Mutating a minibinder against a Eubacteriales recombinase family protein

The target is a recombinase family protein from Eubacteriales, possibly just one domain of it.

Target sequence: MEGQKREWIYCAIDAPEDSGNTLKDQRQQLMDYAEQMGFEIAGSASDTGRQPFWERSGFCEFIESAKNGRTDILLLASLHCIGHTAMQLAQFQAMAGSLGIEVYSPMTGAMQFCQ

Starting binder, a 67-residue minibinder: SEEEEIRRQVEEKLKNDPELRELYQELLGEDGELSDEELLEKAVRAALFWSRIGNIAVFFNIRELAQ

The predicted pose of the binder on its target:
């Protein structure tokens, strides 16, 4: 409870390569937000491509950190980084609940997954 | 092995539960309808992910999440 929240920064685009520097822009936005909020950076990862989040190597790095109890927060630019369908987002919400992870974005702050 | 057991469970559910099969098509077939073989392979990958998290029940109870 007391002390600094530890966060994982996650960046993603649905293109096979980051030719437009979108991942760089996401990372900068998220780093600035983390500094503003006083979060401790536990790690970071990024992914490209259209595969679902459970197949992405970067996202799975985050999962391993969260399973070991070393991460409190997943920080991302928007839920579009995770998925675009209600089914995909429902799976993501269940994942966050299973691991006890809070999800933040700069636009919303903490996201609520009310049941 | 664990992967072989998970594959058997997924295969059985896809065969015996047409509603669940449709939900997995929705979840896994972003770029169009998957063949039976493609659906099985992608479903197994997803099930293995949830097994690593320790909550494979989430994947098998997808209709409850869709509500």
């Amino acid at each position: 409870m007391e002390g600094q929240k530890r966060e994982w920064i996650y960046c993603a685009i649905d293109a096979p390569e980051d030719s437009g520097n979108t991942l760089k822009d996401q990372r900068q936005q998220l780093m600035d937000y983390a500094e503003q909020m006083g979060f401790e950076i536990a790690g970071s990862a990024s992914d490209t491509g259209r595969q679902p989040f459970w197949e992405r190597s970067g996202f799975c790095e985050f999962i391993e950190s969260a399973k070991n109890g070393r991460t409190d927060i997943l920080l991302l630019a928007s839920l579009h980084c995770i998925g675009h369908t209600a089914m995909q987002l429902a799976q993501f919400q269940a994942m966050a609940g299973s691991l006890g992870i809070e999800v933040y974005s700069p636009m919303t702050g903490a996201m609520q997954f009310c049941q | 092995s664990e992967e072989e057991e998970i594959r058997r469970q997924v295969e059985e559910k896809l065969k015996n539960d047409p509603e669940l099969r449709e939900l997995y098509q929705e979840l896994l077939g972003e770029d169009g309808e998957l063949s039976d073989e493609e659906l099985l392979e992608k479903a197994v990958r997803a099930a293995l992910f949830w097994s690593r998290i320790g909550n494979i029940a989430v994947f098998f109870n997808i209709r409850e999440l869709a509500q």

The target's site combines a loop bearing Arg50, Phe53, Trp54 and Glu55 with helical surfaces that include Ile63, Lys67, Met87, Gln88, Gln91 and Met95. Every structure and every effect on binding described here is computed, and none is measured. Each trial mutates the reference, meaning the best binder so far, and is compared with it.

Do L27V, E30D and F49V together compromise predicted binding? Yes, severely, and no reliable complex emerges. In the reference, Leu27 in helix 2 lies against the target's Trp54, Met87, Gln88 and Gln91, loop residue Glu30 hydrogen-bonds to its Gln88, and Phe49 in helix 3 meets its Phe53, Trp54, Cys60 and Ile63. All three side chains shorten, probably leaving gaps, but none can be blamed alone.

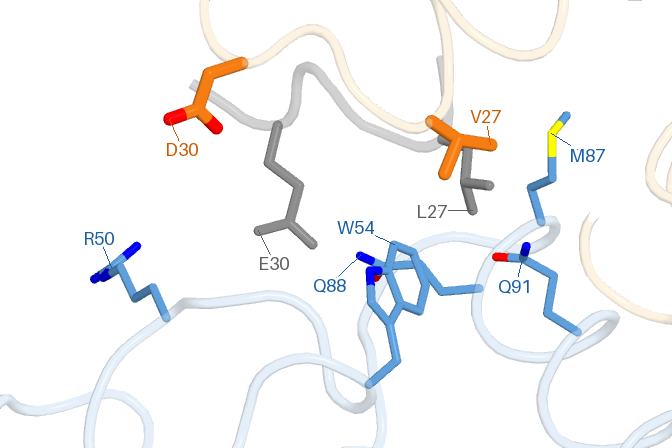
L27V and E30D near the target's Trp54, Met87 and Gln88, with old side chains gray, new ones orange and target residues blue. In every panel, a dashed line is a polar contact in that particular model; only those that persist from model to model count as bonds in the text.

Does the L23M, R45G, A46R variant hold the target more tightly? Seemingly not; its predicted grip loosens, and its placement is uncertain. The binder's Leu23, Arg45 and Ala46 originally touch the target's Met87, Glu55 and Trp54, respectively. Glycine may destabilize helix 3, or arginine may be too bulky beside that tryptophan.

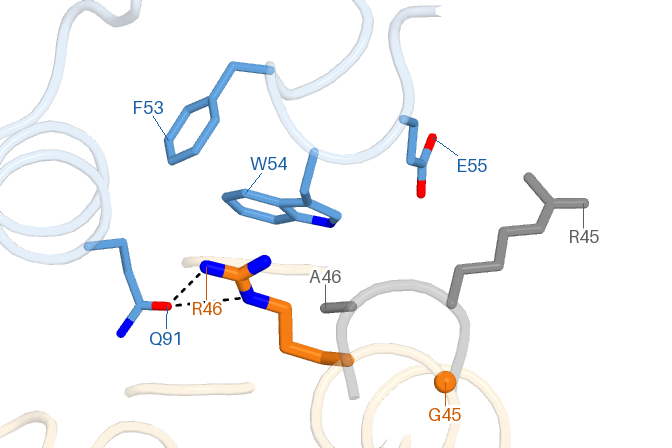
A46R and R45G near the target's Trp54 and Glu55.

What is the impact of I53W on binding strength? Predicted strength decreases, with no dependable binding arrangement. Ile53, in the binder's helix 3, nestles against the target's Ile63 and Leu99. Tryptophan is also hydrophobic, so its bulk is the likelier problem.

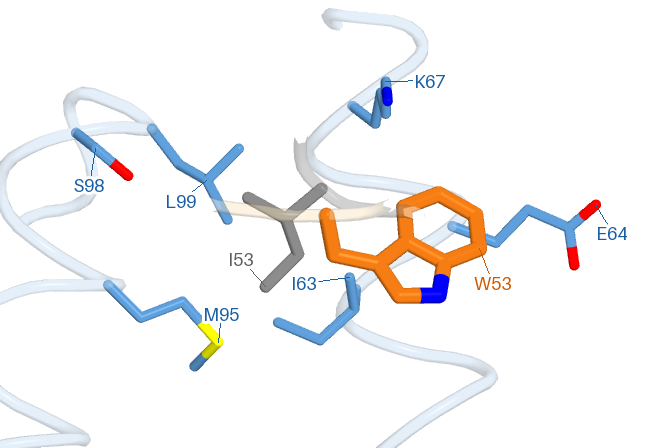
I53W near the target's Ile63, Met95 and Leu99.

Is combining W50Y, R52T and F59Y favourable for binding? No, it is predicted to be unfavourable, and the complex is poorly defined. The binder's Trp50 hydrogen-bonds to the target's Gln91 and contacts its Ala94 and Met95. Binder Arg52 bonds to target Lys67 through the backbone, while binder Phe59 grazes target Gln91. Which mutation does the damage is unresolved.

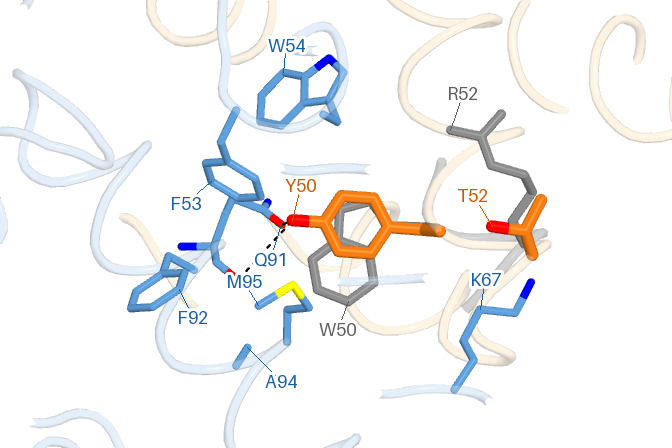
W50Y and R52T near the target's Lys67, Gln91 and Met95.

How would you describe the impact of L28V on binding? Strongly positive, the prediction says, and this variant becomes the reference. Leu28 in helix 2 rests on the target's Trp54, whereas valine only brushes it, along with Pro52 and Gln88. The binder's Glu26 gains hydrogen bonds involving backbone with the target's Thr85 and Met87, and binder Leu27 gains one with target Gln88, although Glu30 loses its own. The smaller side chain may let helix 2 settle better.

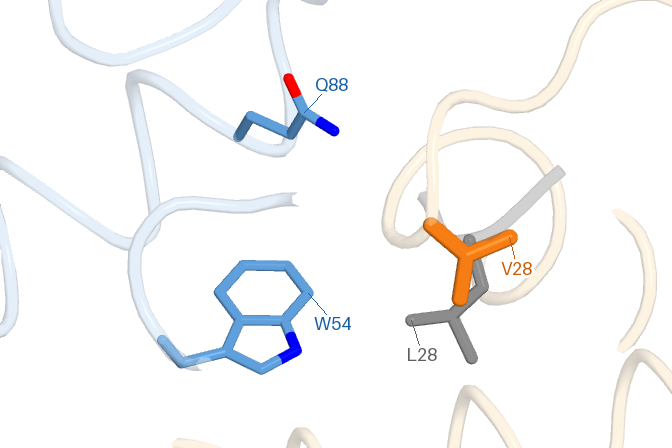
L28V beside the target's Trp54 and Gln88.

Does I62A compromise predicted binding? Yes, binding suffers. The binder's loop residue Ile62 covers the target's Met87, which alanine scarcely reaches, and binder Glu26 loses its hydrogen bond to that methionine's backbone. Despite some new packing elsewhere, this spot appears to need a sizeable hydrophobic side chain.

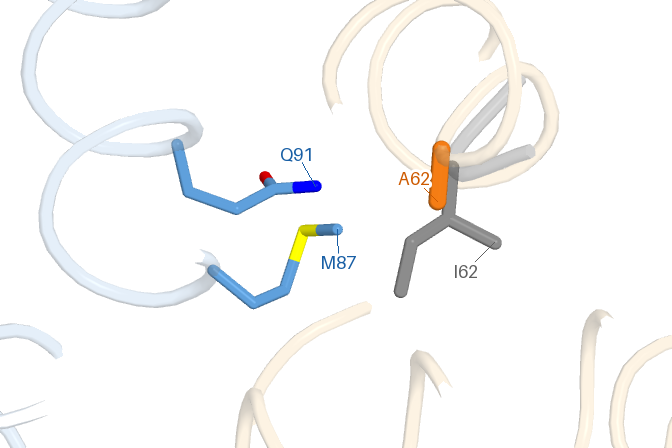
I62A beside the target's Met87 and Gln91.

Does the W50F, I53V, A66L variant hold on more tightly? Seemingly yes; its predicted grip improves, and it becomes the reference, retaining L28V. Binder Phe50 gives up tryptophan's hydrogen bond to the target's Gln91 but still touches it and now meets the aromatic Phe53 and Trp54. Binder position 53 shifts from the target's Leu99 to Met95. In the binder's final loop, Leu66 covers the target's Ala86 and Met87, where alanine made little contact. Better hydrophobic fit is plausible, but the credit belongs to the set.

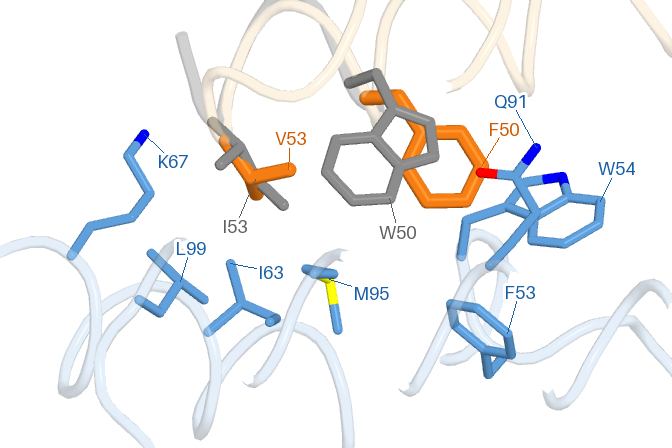
W50F and I53V near the target's Phe53, Trp54, Gln91 and Met95.

What do L20I, D31Y and V58A together do to binding strength? Predicted strength decreases. Binder position 20 stays off the interface. Tyr31 adds a hydrogen bond and packing with the target's Arg50, and Ala58 swaps valine's light contacts with the target's Gln91 and Ala94 for a backbone hydrogen bond to Gln91. Binder Phe49 leaves target Cys60, but the contacts offer no clear explanation.

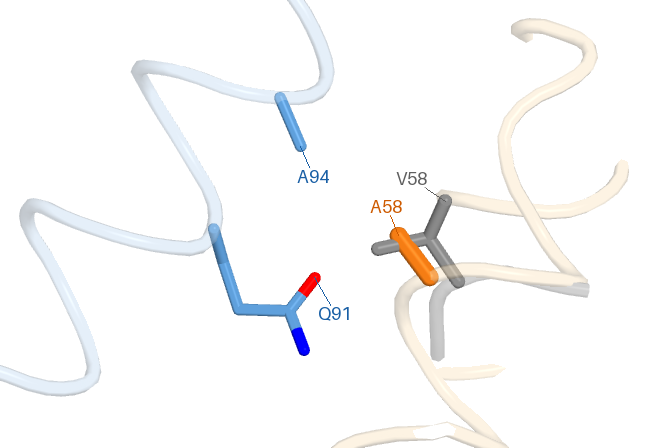
V58A beside the target's Gln91 and Ala94.

Are E26D, A46S and F59K a favourable combination? No, they are predicted to be very unfavourable. Binder Asp26 keeps its contact with the target's Met87 and adds hydrogen bonds there and to Thr85, while Ser46 still touches the target's Trp54. Lys59, in helix 4, loses phenylalanine's faint contact with target Gln91, and binder Asn55 loses its hydrogen bond to target Ser98. A charge at 59 may disturb helix 4, though this trial cannot isolate that.

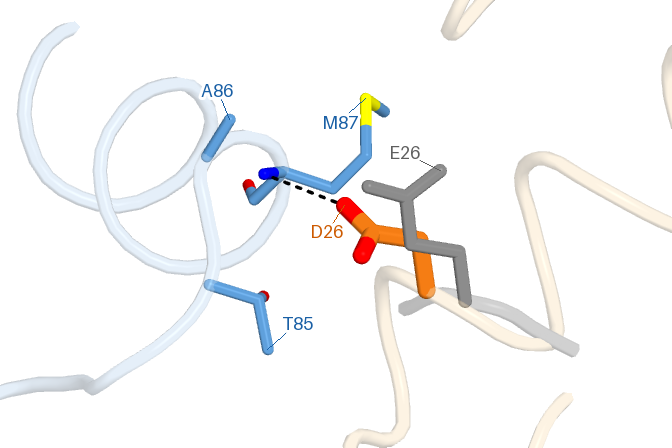
E26D near the target's Thr85, Ala86 and Met87.

How would you describe the impact of R45K? Negligible, by prediction, so the reference stays. Arg45 in helix 3 forms a salt bridge with the target's Glu55. Lysine merely lies against it, but the binder's Lys42 takes up the bridge, which may compensate.

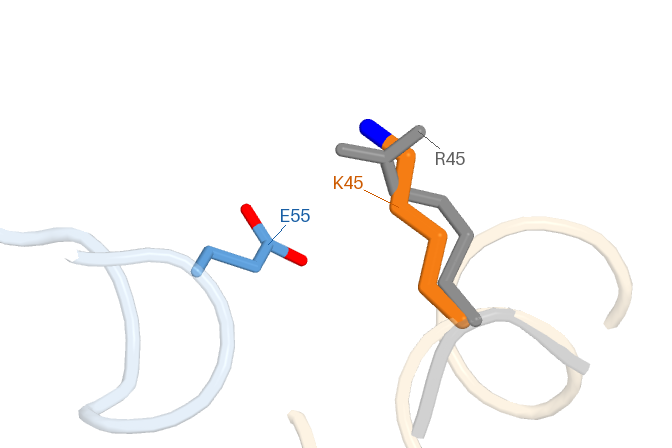
R45K beside the target's Glu55.

Does G29A compromise predicted binding? No, it is about unchanged, and the mutation is not kept. The binder's loop residue Gly29 has no lasting target contact, and alanine only skims the target's Gln88. New contacts from binder Glu30 to the target's Gln51 and Pro52 bring no evident benefit.

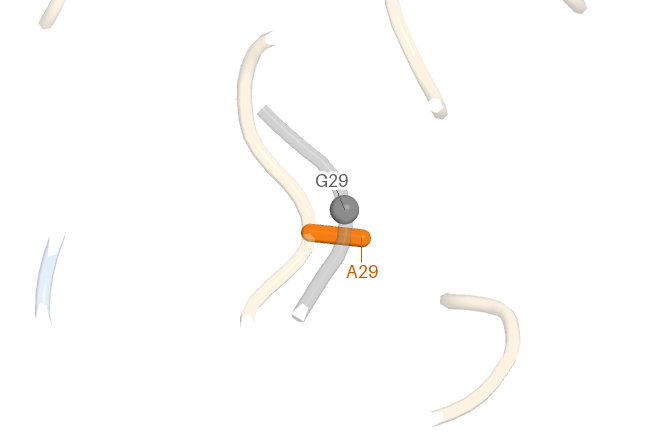
G29A, with no target residue close enough to draw.

Does the L48E variant hold on more tightly? Seemingly not; its predicted grip loosens sharply, leaving no trustworthy complex. Leu48 in helix 3 makes no consistent target contact, so lost interface packing cannot explain this. It may support the binder's hydrophobic core, where a charge would be costly.

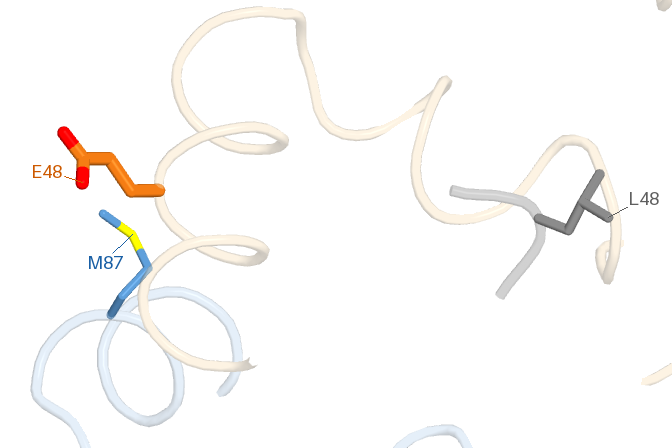
L48E laid onto the earlier design's pose, with the target's Met87 drawn.

What is the impact of L20I alone? Predicted binding strength is essentially unaffected, and the reference stands. Neither side chain at this helix 2 position engages the target. The earlier decline with L20I therefore probably involves D31Y, V58A or both.

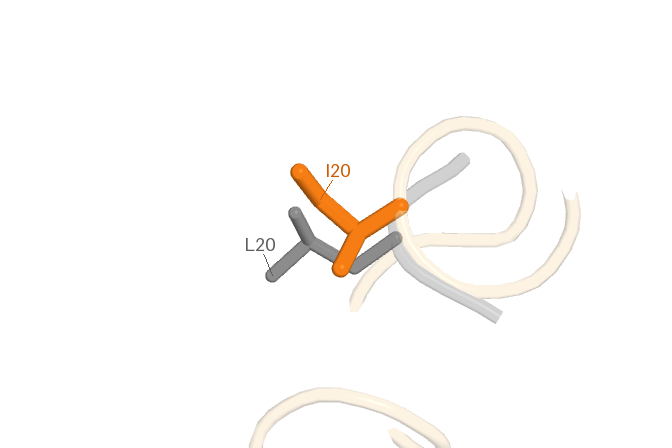
L20I, with no target residue near enough to show.

Is the combination V53I, V58L and L65M favourable? No, it is strongly unfavourable in the prediction. Binder Ile53 adds contact with the target's Lys67 and Leu58 presses on its Ala94 and Met95, but Met65 loses leucine's packing on its Ala90 and Gln91. Binder Phe50 also comes away from the target's Phe53 and Trp54. Extra bulk may push the binder off that aromatic pair.

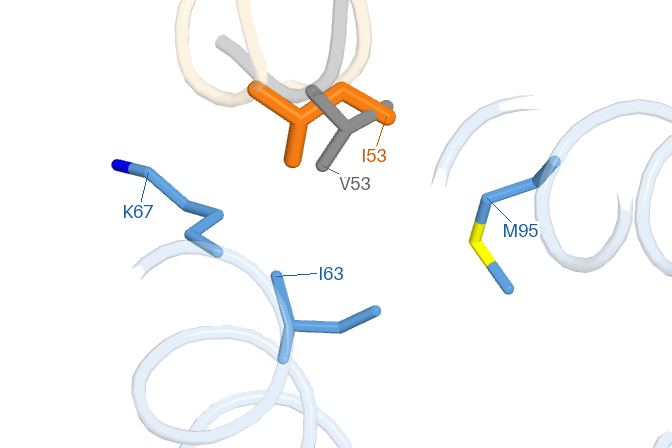
V53I near the target's Ile63, Lys67 and Met95.

How would you describe the impact of E30A? The predicted effect is negligible, and the reference is unchanged. Binder Glu30 now only grazes the target's Arg50, and alanine makes no regular contact, so this loop side chain seems dispensable here.

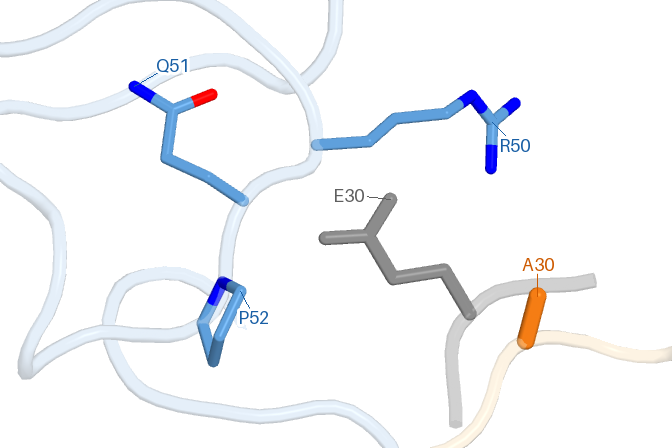
E30A near the target's Arg50, Gln51 and Pro52.

Does F59S compromise predicted binding? Yes, severely. Binder Phe59 has only slight contact with the target's Gln91, and serine has none. Yet binder Asn55 loses the target's Met95 and Ser98, and binder Leu65 loses its Ala90. Phenylalanine probably holds this part of the binder in shape, consistent with the declines in variants carrying lysine or tyrosine here.

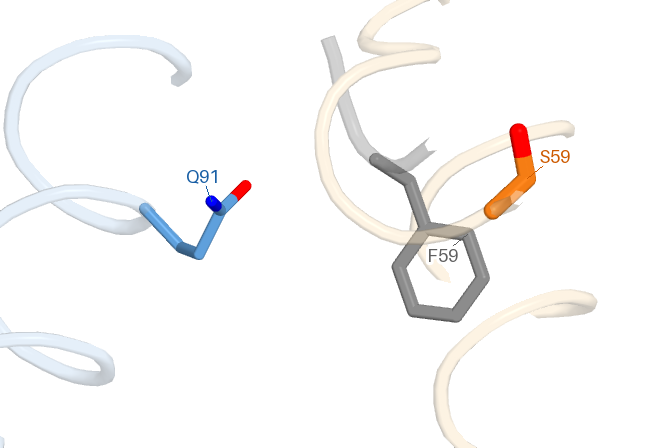
F59S beside the target's Gln91.

Does the R45K, F49K, R52I variant hold on more tightly? Seemingly not; its predicted grip is far weaker, and no credible arrangement remains. In the reference, Arg45 pairs with the target's Glu55, Arg52 makes a backbone hydrogen bond with its Lys67, and Phe49 sits among its Phe53, Trp54, Cys60, Ile63 and Met95. R45K alone is neutral, and a charge in that hydrophobic patch makes F49K the main suspect, though R52I may contribute.

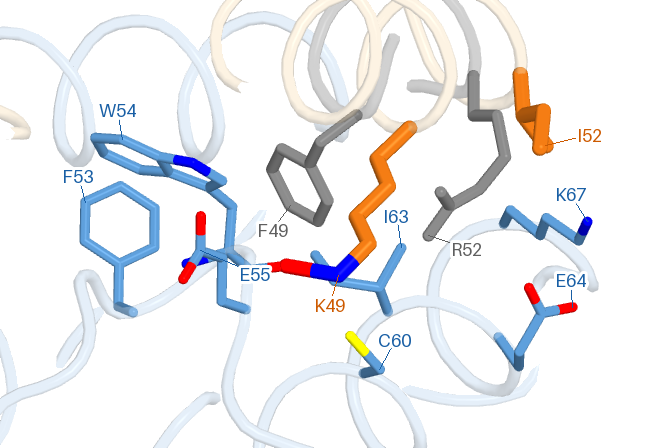
F49K and R52I near the target's Phe53, Trp54, Ile63 and Lys67.

The best design overall carries L28V, W50F, I53V and A66L. Its modelled interface is confident, and its predicted binding is far better than the starting binder's.

Final sequence: SEEEEIRRQVEEKLKNDPELRELYQELVGEDGELSDEELLEKAVRAALFFSRVGNIAVFFNIRELLQ

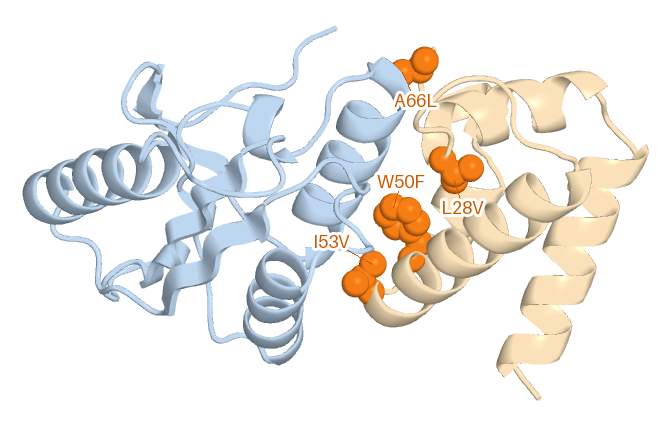
The whole final complex, with the target pale blue, the binder pale orange and side chains that differ from the start as orange spheres.

The predictions favour a mostly hydrophobic interface with closely matched side-chain sizes. Around the target's Phe53 and Trp54, they favour phenylalanine at binder positions 49 and 50, leucine at 27, and compact residues at 28 and 46. The target's Met95 suits valine at binder position 53, while its Ala86, Met87, Ala90 and Gln91 suit the aliphatic Ile62, Leu65 and Leu66. Polar contacts border this core, pairing binder Arg45, Arg52 and Asn55 with target Glu55, Lys67 and Ser98, respectively. Several of these preferences rest on grouped mutations or modelled contacts alone.

Binder positions 20, 29, 30 and 45 tolerate modest changes. The predictions disfavour tryptophan at 53, alanine at 62, probably a charge at 49, and polar replacements for Leu48 or Phe59, which seem to support the binder's shape while making little or no contact with the target.